Q: How does a binder grip a site made mostly of loops, where polar backbone lies among oily side chains? The target is an RlpA-like double-psi beta-barrel domain-containing protein from Agaricomycetes.

Target sequence: MRFSVLSTTLTLALTQMAAFAAPSGGNNAPTLAPEDSNTNGTTHTLERRFDNARMTWFNPGLGACGAFNSGADSIVALNGAQWDAGTHCFQTVTLSVNGIPATAVITDLCPSCPFGGLDLSPGLFSRFASLDVGVLAGSWNFA

Starting 72-residue minibinder: MTKKEKFEEILKRAEENKDYFLYKMARFGLSDKFEDEENLKKAREALREYMEKYGLKDNEDYKIIYEYLKSQ

Predicted complex (target, then binder):
């Protein structure tokens, strides 16, 4: 249950900000990819790309950004390490999974996601694979 | 204290305590995005049900948010 999961992990988070803080040396974390694709045109040159990111899906409703969304909306929940007190709320992200591009808006927090991880609406996830797959690996960046 | 100030304090406690449900409800209350009456009704009902399920009717933070949403 997304609404209550954080309560059970609180005691081990003695560094209590860890779930919402920047990651430390986790080797499983997606790496920062260098990357701008375009140096002199319209461009997303400020992007930090997160490769090999874990992507799951969830059923949206009320999100941690304070808005409601439906499963058909193109939205993601951002992992706790990158949450940064909600400063990324309503920011667009660009995703690529198996060469298939998409965009989505950050509207929620995923407390259980690892650094670089995203939890996708079903409408977004299903653009890449059947929901039955459950977990994808892909890349993304803040837009 | 203003509603904004109360809710901002609740939000900080929810973050410190990793209380994700309270966090969402505080953010919704601060947003004042109540134009969609169905969403406001869903939030009130979810909050009431959650408070009943977990015995939170006497929790001050939950009560403050619930009374505010109920008055809207």
């Amino acid at each position: 249950m997304r609404f209550s999961v954080l309560s059970t992990t609180l005691t081990l988070a003695l560094t209590q900000m860890a779930a919402f803080a920047a990651p430390s040396g986790g080797n499983n974390a997606p790496t920062l990819a260098p990357e701008d694709s375009n140096t002199n045109g319209t461009t997303h040159t400020l992007e930090r790309r997160f490769d090999n990111a874990r992507m799951t899906w969830f059923n949206p409703g009320l999100g941690a950004c304070g808005a409601f969304n439906s499963g058909a909306d193109s939205i993601v929940a951002l992992n706790g390490a990158q949450w940064d007190a909600g400063t990324h709320c309503f920011q667009t992200v660009t995703l690529s999974v198996n060469g298939i591009p998409a965009t989505a808006v950050i509207t929620d927090l995923c407390p259980s996601c690892p650094f670089g991880g995203l939890d996708l609406s079903p409408g977004l996830f299903s653009r890449f694979a059947s929901l039955d797959v459950g977990v994808l690996a892909g890349s993304w960046n803040f837009a | 204290m203003t509603k904004k100030e109360k809710f901002e304090e609740i939000l900080k406690r929810a973050e410190e305590n990793k209380d994700y449900f309270l966090y969402k409800m505080a953010r919704f209350g601060l947003s004042d995005k109540f134009e969609d009456e169905e969403n406001l009704k869903k939030a009130r009902e979810a909050l009431r049900e959650y408070m009943e399920k977990y015995g939170l009717k006497d929790n001050e933070d939950y009560k403050i948010i619930y009374e505010y949403l109920k008055s809207q």

A: The structures and the effect of every swap in the binder are computed, not measured. Each design is compared with the parent sequence, the best so far, and replaces it only by improving on it.

Q: Which binds more strongly, the parent sequence or a design with valine in place of Phe7 and histidine in place of Tyr50?

A: The parent sequence, by prediction. Neither position touches the target steadily, before or after, but the binder shifts: its Arg27 trades target Cys65 for a hydrogen bond to the Ala64 backbone, and its Lys33 meets target Gly66. The lost rings may have braced the binder's helices.

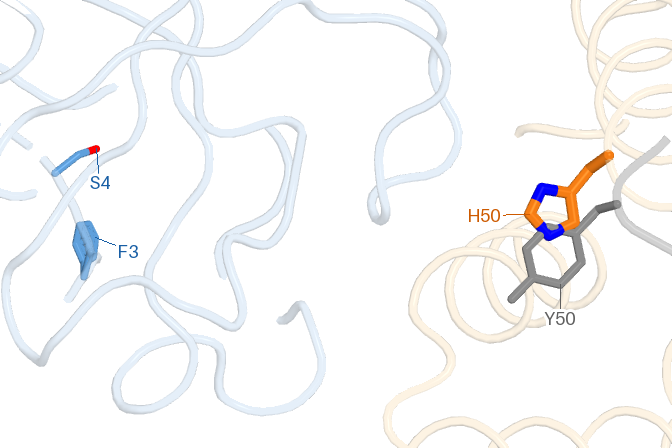
Histidine (orange) in place of Tyr50 (gray), with target Phe3 and Ser4 (blue). Here and below, any dashes link polar atoms that lie close in one sampled model; a bond that most other predictions lack is treated as absent in the text.

Q: Is binding preserved, improved or reduced with serine in place of Phe21, tyrosine in place of Arg27 and asparagine in place of Phe28?

A: Greatly reduced in the prediction, with no reliable placement. Phe21 had no steady contact, but Arg27 lay against target Ala64 and Cys65, and Phe28 against Leu62 and Phe68. Polar asparagine probably suits that oily pair poorly, though the swaps cannot be separated.

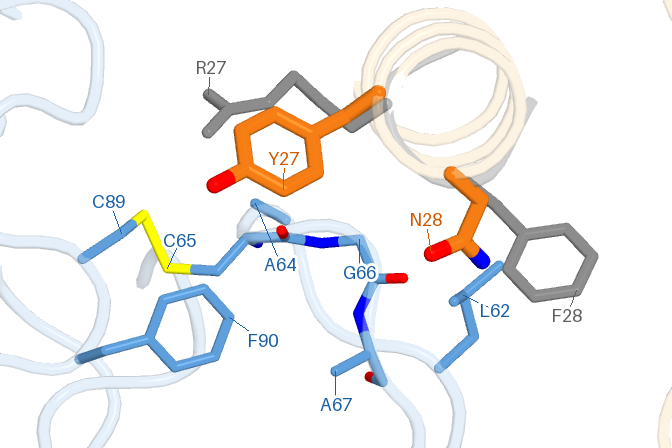
Tyrosine in place of Arg27 and asparagine in place of Phe28, with target Leu62, Ala64 and Cys65.

Q: Where does a design rank with arginine in place of Lys33 and aspartate in place of Asn39?

A: Far below the parent sequence in predicted binding. The binder docks differently: position 33 loses its light touch on target Ala67, and position 39 leaves target Phe68 for Ser112. The contacts don't explain the move.

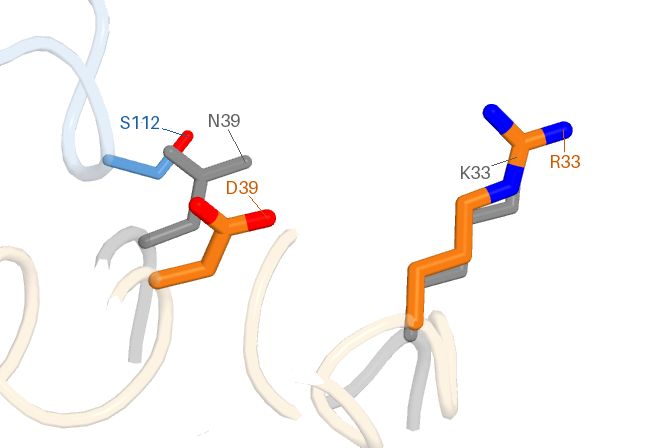
Aspartate in place of Asn39 and arginine in place of Lys33, with target Ser112.

Q: Does arginine in place of Lys33, with glutamate in place of Lys57, do anything to binding?

A: Yes, it sharply weakens modelled binding, leaving the docking uncertain. Lys33 only brushed target Ala67 and Lys57 had no steady partner, so the cause is unclear.

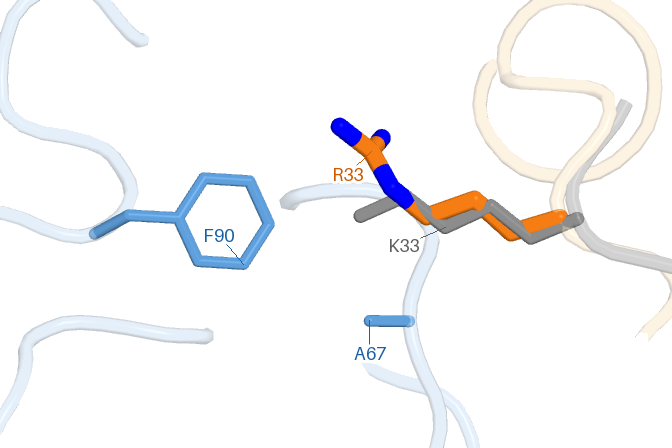
Arginine in place of Lys33, with target Ala67 and Phe90.

Q: Is binding predicted to be stronger with glutamine in place of Lys24 and histidine in place of Met25?

A: No, it is predicted to be far weaker, with no settled arrangement. Both original residues, on helix 2, rested on target Leu62. Their long, flexible chains plausibly cover leucine better than shorter, polar replacements.

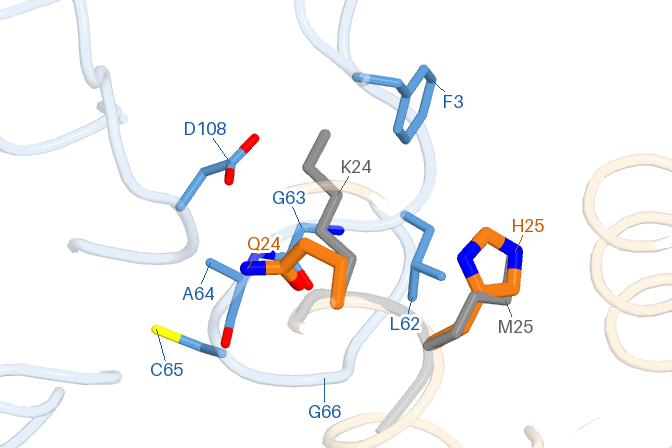
Glutamine in place of Lys24 and histidine in place of Met25, with target Leu62 and Asp108.

Q: Help, hindrance or neither: valine in place of Glu15, glutamine in place of Asn17 and serine in place of Tyr54?

A: A major predicted hindrance, and no convincing complex forms. Only Glu15 had a steady target contact, with Phe20. Losing that, or Tyr54's bulk within the binder, could be responsible.

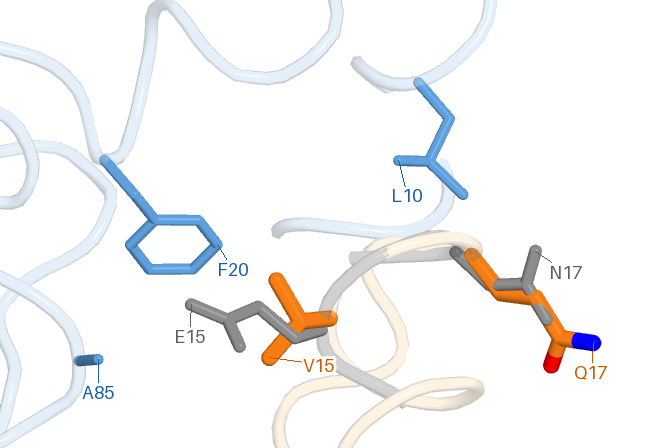
Valine in place of Glu15 and glutamine in place of Asn17, with target Leu10, Phe20 and Ala85.

Q: Which binds more strongly, the parent sequence or a design with alanine in place of Arg27 and glutamate in place of Lys70?

A: The new design is predicted to, and both swaps carry forward. Arg27 pressed against target Ala64 and Cys65, whereas alanine just grazes them and Gly66. A small side chain may let helix 2 settle against this loop. Position 70 makes no steady contact either way, though its charge reversal could contribute.

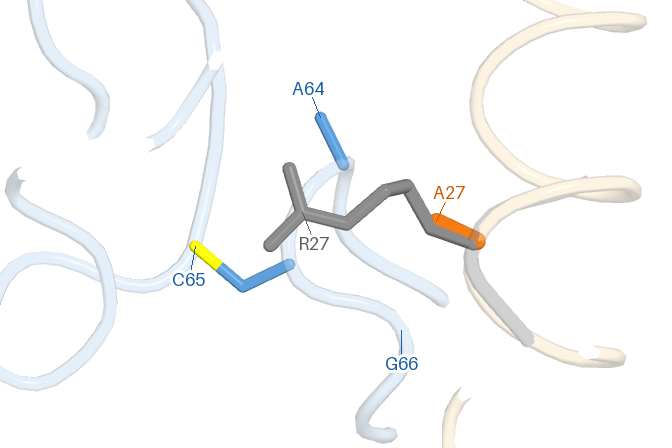
Alanine in place of Arg27, with target Ala64, Cys65 and Gly66.

Q: Is binding preserved, improved or reduced with tryptophan in place of Glu9 and phenylalanine in place of Lys24?

A: Predicted binding is much reduced, with no dependable fit. Glu9 had no steady contact, but Lys24 now runs along target Leu62, Gly63 and Ala64 in the parent sequence. A rigid ring may be unable to follow that backbone.

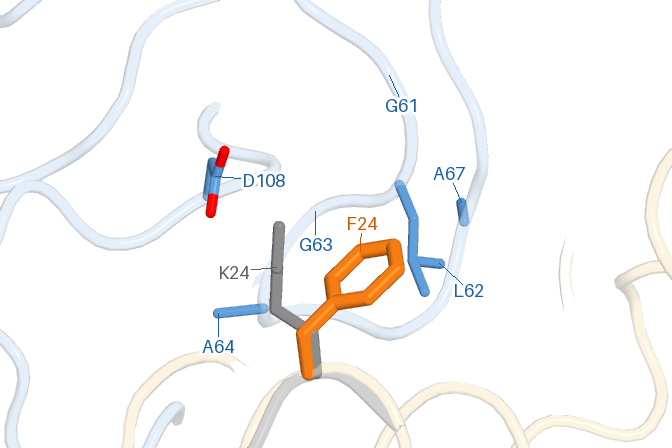
Phenylalanine in place of Lys24, with target Leu62, Gly63, Ala64 and Asp108.

Q: How does a design rank with aspartate in place of both Glu5 and Ser31?

A: Far below the parent sequence, as computed, and its placement is doubtful. Glu5 held nothing steadily, while Ser31 hydrogen-bonded to the backbone of target Gly66. If serine donates that bond, charged aspartate cannot stand in.

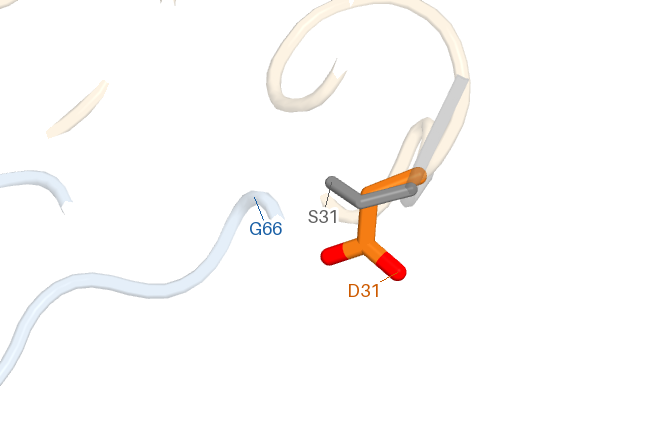
Aspartate in place of Ser31, with target Gly66.

Q: Does binding change with proline in place of Glu16, lysine in place of Tyr20 and tryptophan in place of Ala27?

A: Yes, it is expected to weaken greatly, with no clear docking. Tyr20 hydrogen-bonded to target Asp108 and the Leu109 backbone, and lay on Leu109 and Pro111. Any of the swaps might hurt: lysine removes that ring, tryptophan may crowd the target loop, and proline can disrupt helix 1.

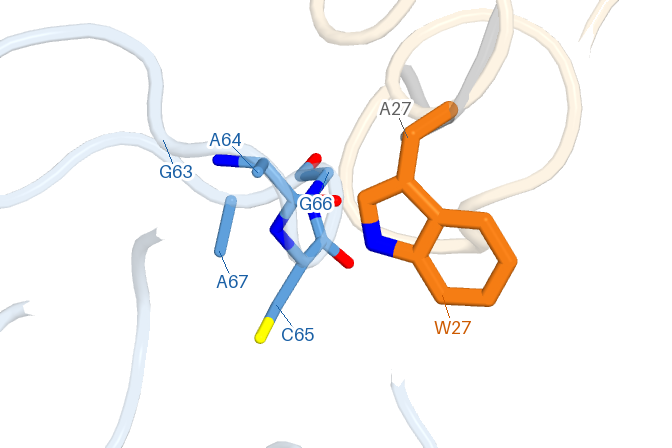
Tryptophan in place of Ala27, with target Ala64, Cys65 and Gly66.

Q: Should binding be stronger with isoleucine in place of Phe28 and leucine in place of Lys42?

A: No, it is modelled as far weaker, without a trustworthy complex. Both original residues touched target Phe68, and Phe28 also met Leu62. Both replacements are oily, which suggests that shape and reach matter too.

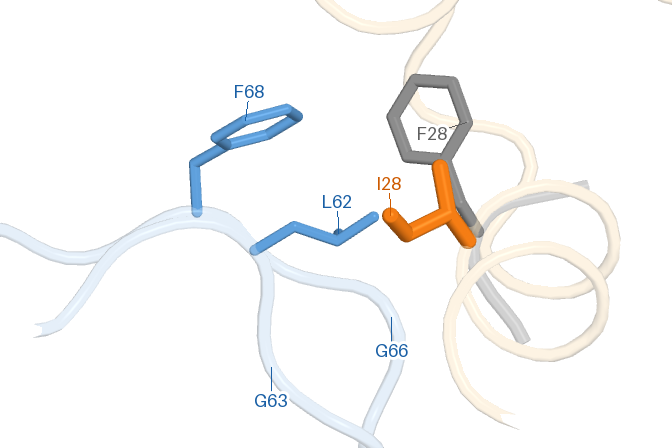
Isoleucine in place of Phe28, with target Leu62 and Phe68.

Q: What is the verdict on arginine in place of both Lys33 and Lys41?

A: A predicted help, and both join the parent sequence. Lys33 skimmed target Gly66, whereas Arg33 rests on Ala67 as the binder shifts. Position 41 has no steady contact either way. Arg33 also appeared in two much poorer designs, so any benefit seems to depend on the surrounding sequence.

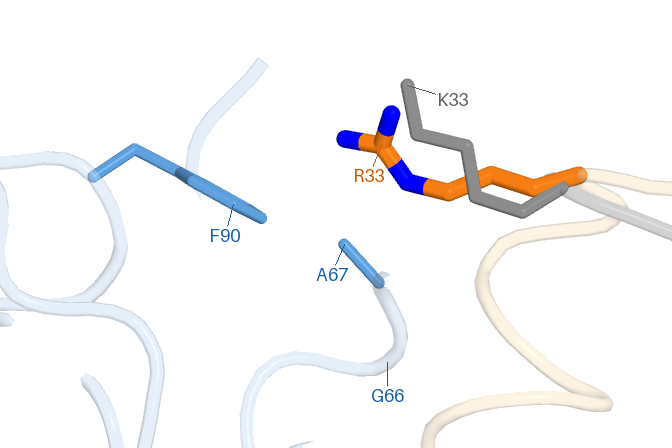
Arginine in place of Lys33, with target Gly66, Ala67 and Phe90.

Q: Which is stronger, the parent sequence or a design with lysine in place of Glu15 and leucine in place of Ala27?

A: The parent sequence, by a wide predicted margin, and this design finds no secure seat. Glu15 only brushed target Trp83 and Ala85. Leucine may be too bulky where Ala27 grazed the target loop, though the charge reversal could also matter.

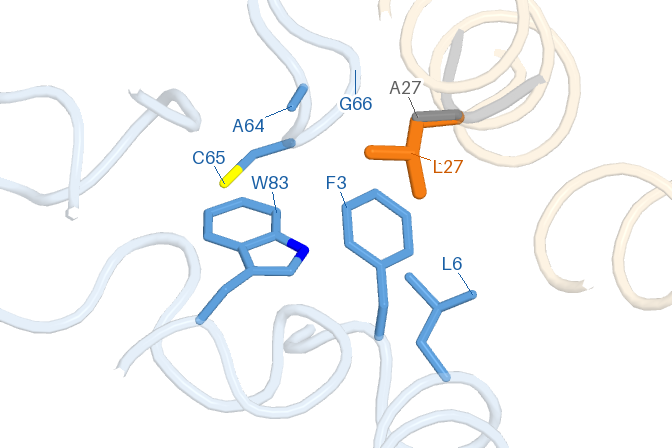
Leucine in place of Ala27, with target Ala64, Cys65, Gly66 and Trp83.

Q: Is binding preserved, improved or reduced with leucine in place of Ala27 and alanine in place of Arg33?

A: Heavily reduced, as modelled, with the docking unresolved. Alanine lacks the reach that brought Arg33 onto target Ala67. Crowding by leucine is again plausible, but not isolated.

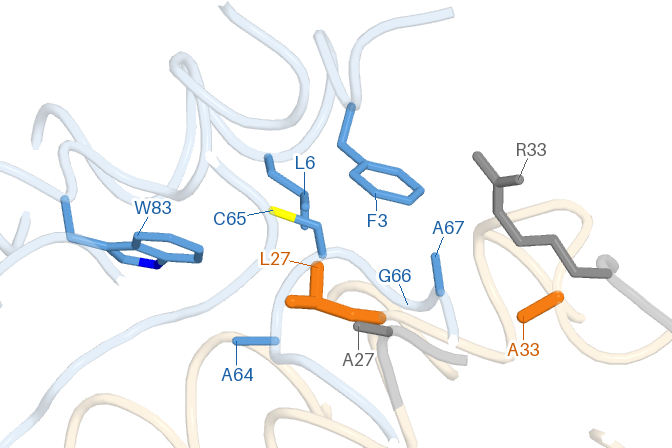
Leucine in place of Ala27 and alanine in place of Arg33, with target Ala64 through Ala67.

Q: Where does a design rank with arginine in place of Lys4 and glutamine in place of Glu8?

A: Level with the parent sequence in the prediction, so neither swap is kept. The binder shifts, but these helix 1 positions stay polar and make no steady target contact before or after.

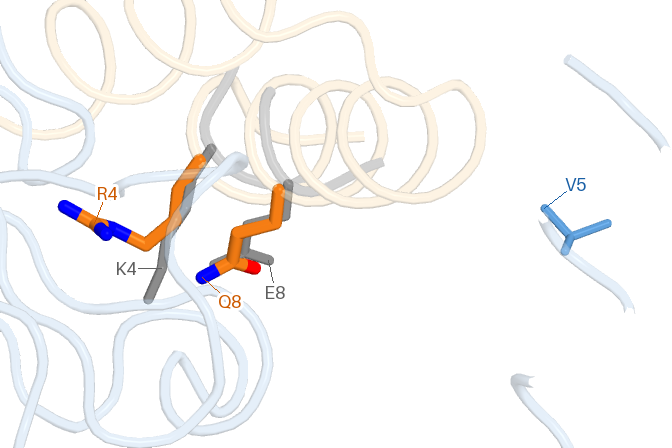
Arginine in place of Lys4 and glutamine in place of Glu8, with target Val5.

Q: Do asparagine in place of Asp36, aspartate in place of Asn39 and methionine in place of Ala46 affect binding?

A: Yes, they strengthen predicted binding, and all are kept. On helix 3, Ala46 had no steady contact, while Met46 reaches target Leu62 and Phe68. Position 39 stays on target Phe68, position 36 remains unengaged, and binder Arg33 gains target Phe90. Fuller cover of the oily patch is a likely reason, although methionine is never tested alone.

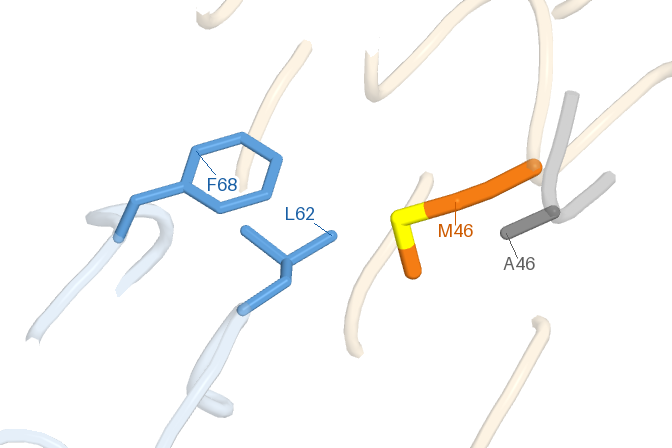
Methionine in place of Ala46, with target Leu62 and Phe68.

Q: Is stronger binding expected with methionine in place of Phe28, asparagine in place of Asp39 and leucine in place of Met46?

A: No, much weaker binding is predicted. Positions 28 and 39 keep their partners, but Leu46 touches only target Phe68, losing Leu62. Shorter reach there, or the missing ring at 28, may loosen the fit.

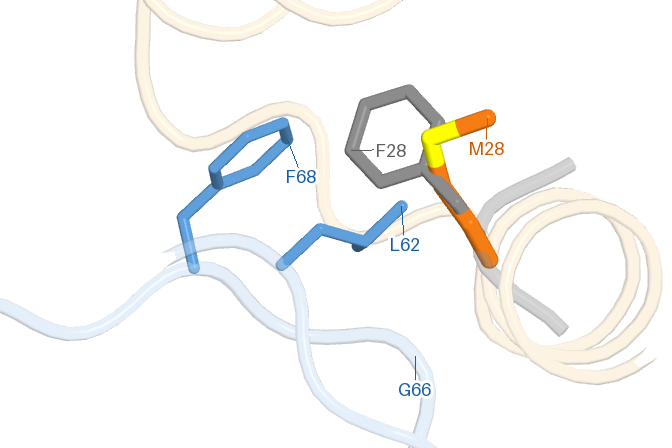
Methionine in place of Phe28, with target Leu62, Gly66 and Phe68.

Q: Help, hindrance or neither: phenylalanine in place of Tyr20 and leucine in place of Ala27?

A: A large computed hindrance, with no credible placement. Tyr20 lay on target Leu109 and Pro111, and phenylalanine keeps the ring but drops the hydroxyl. Leucine at 27 is suspect, since every design carrying it fares badly.

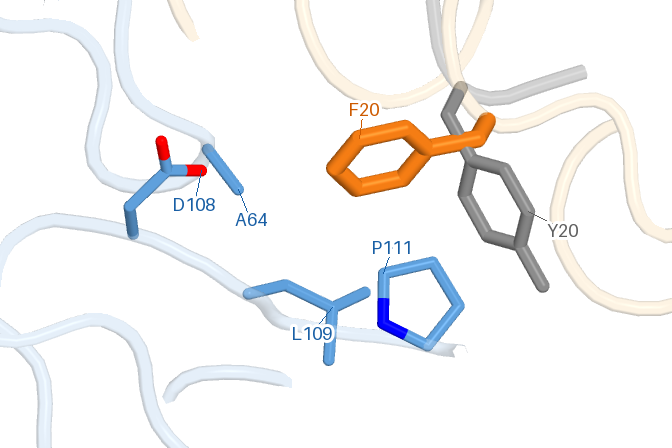
Phenylalanine in place of Tyr20, with target Asp108, Leu109 and Pro111.

Q: Which design is best overall?

A: The one carrying Ala27, Arg33, Asn36, Asp39, Arg41, Met46 and Glu70. It is predicted to bind far better than the start, with a confidently modelled interface.

Its sequence: MTKKEKFEEILKRAEENKDYFLYKMAAFGLSDRFENEEDLRKAREMLREYMEKYGLKDNEDYKIIYEYLESQ

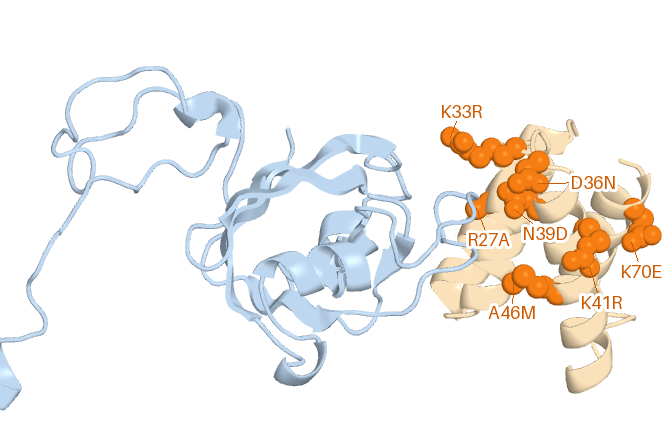
The whole final complex, with the target pale blue, the binder pale orange and side chains changed from the start as orange spheres.

Q: What does this target want from a binder?

A: The predictions favor close cover of target Leu62 and Phe68. An aromatic ring at binder position 28 and a long, flexible methionine at 46 touch both. Binder Lys24 and Met25 add cover on Leu62, as Asp39, Lys42 and Ala43 do on Phe68.

Around that patch, binder Tyr20 lies on target Leu109 and Pro111, Tyr23 hydrogen-bonds to target Trp83, and Lys24 forms a salt bridge with target Asp108. Along the target's glycine-rich loop, the favored binder has a small Ala27, a hydrogen-bonding Ser31 and a long Arg33.

The predictions disfavor leucine or aromatic rings at 27, aspartate at 31, and losing Lys24 or the rings at 20 and 28. Each of these lessons is inferred from swaps made in combination.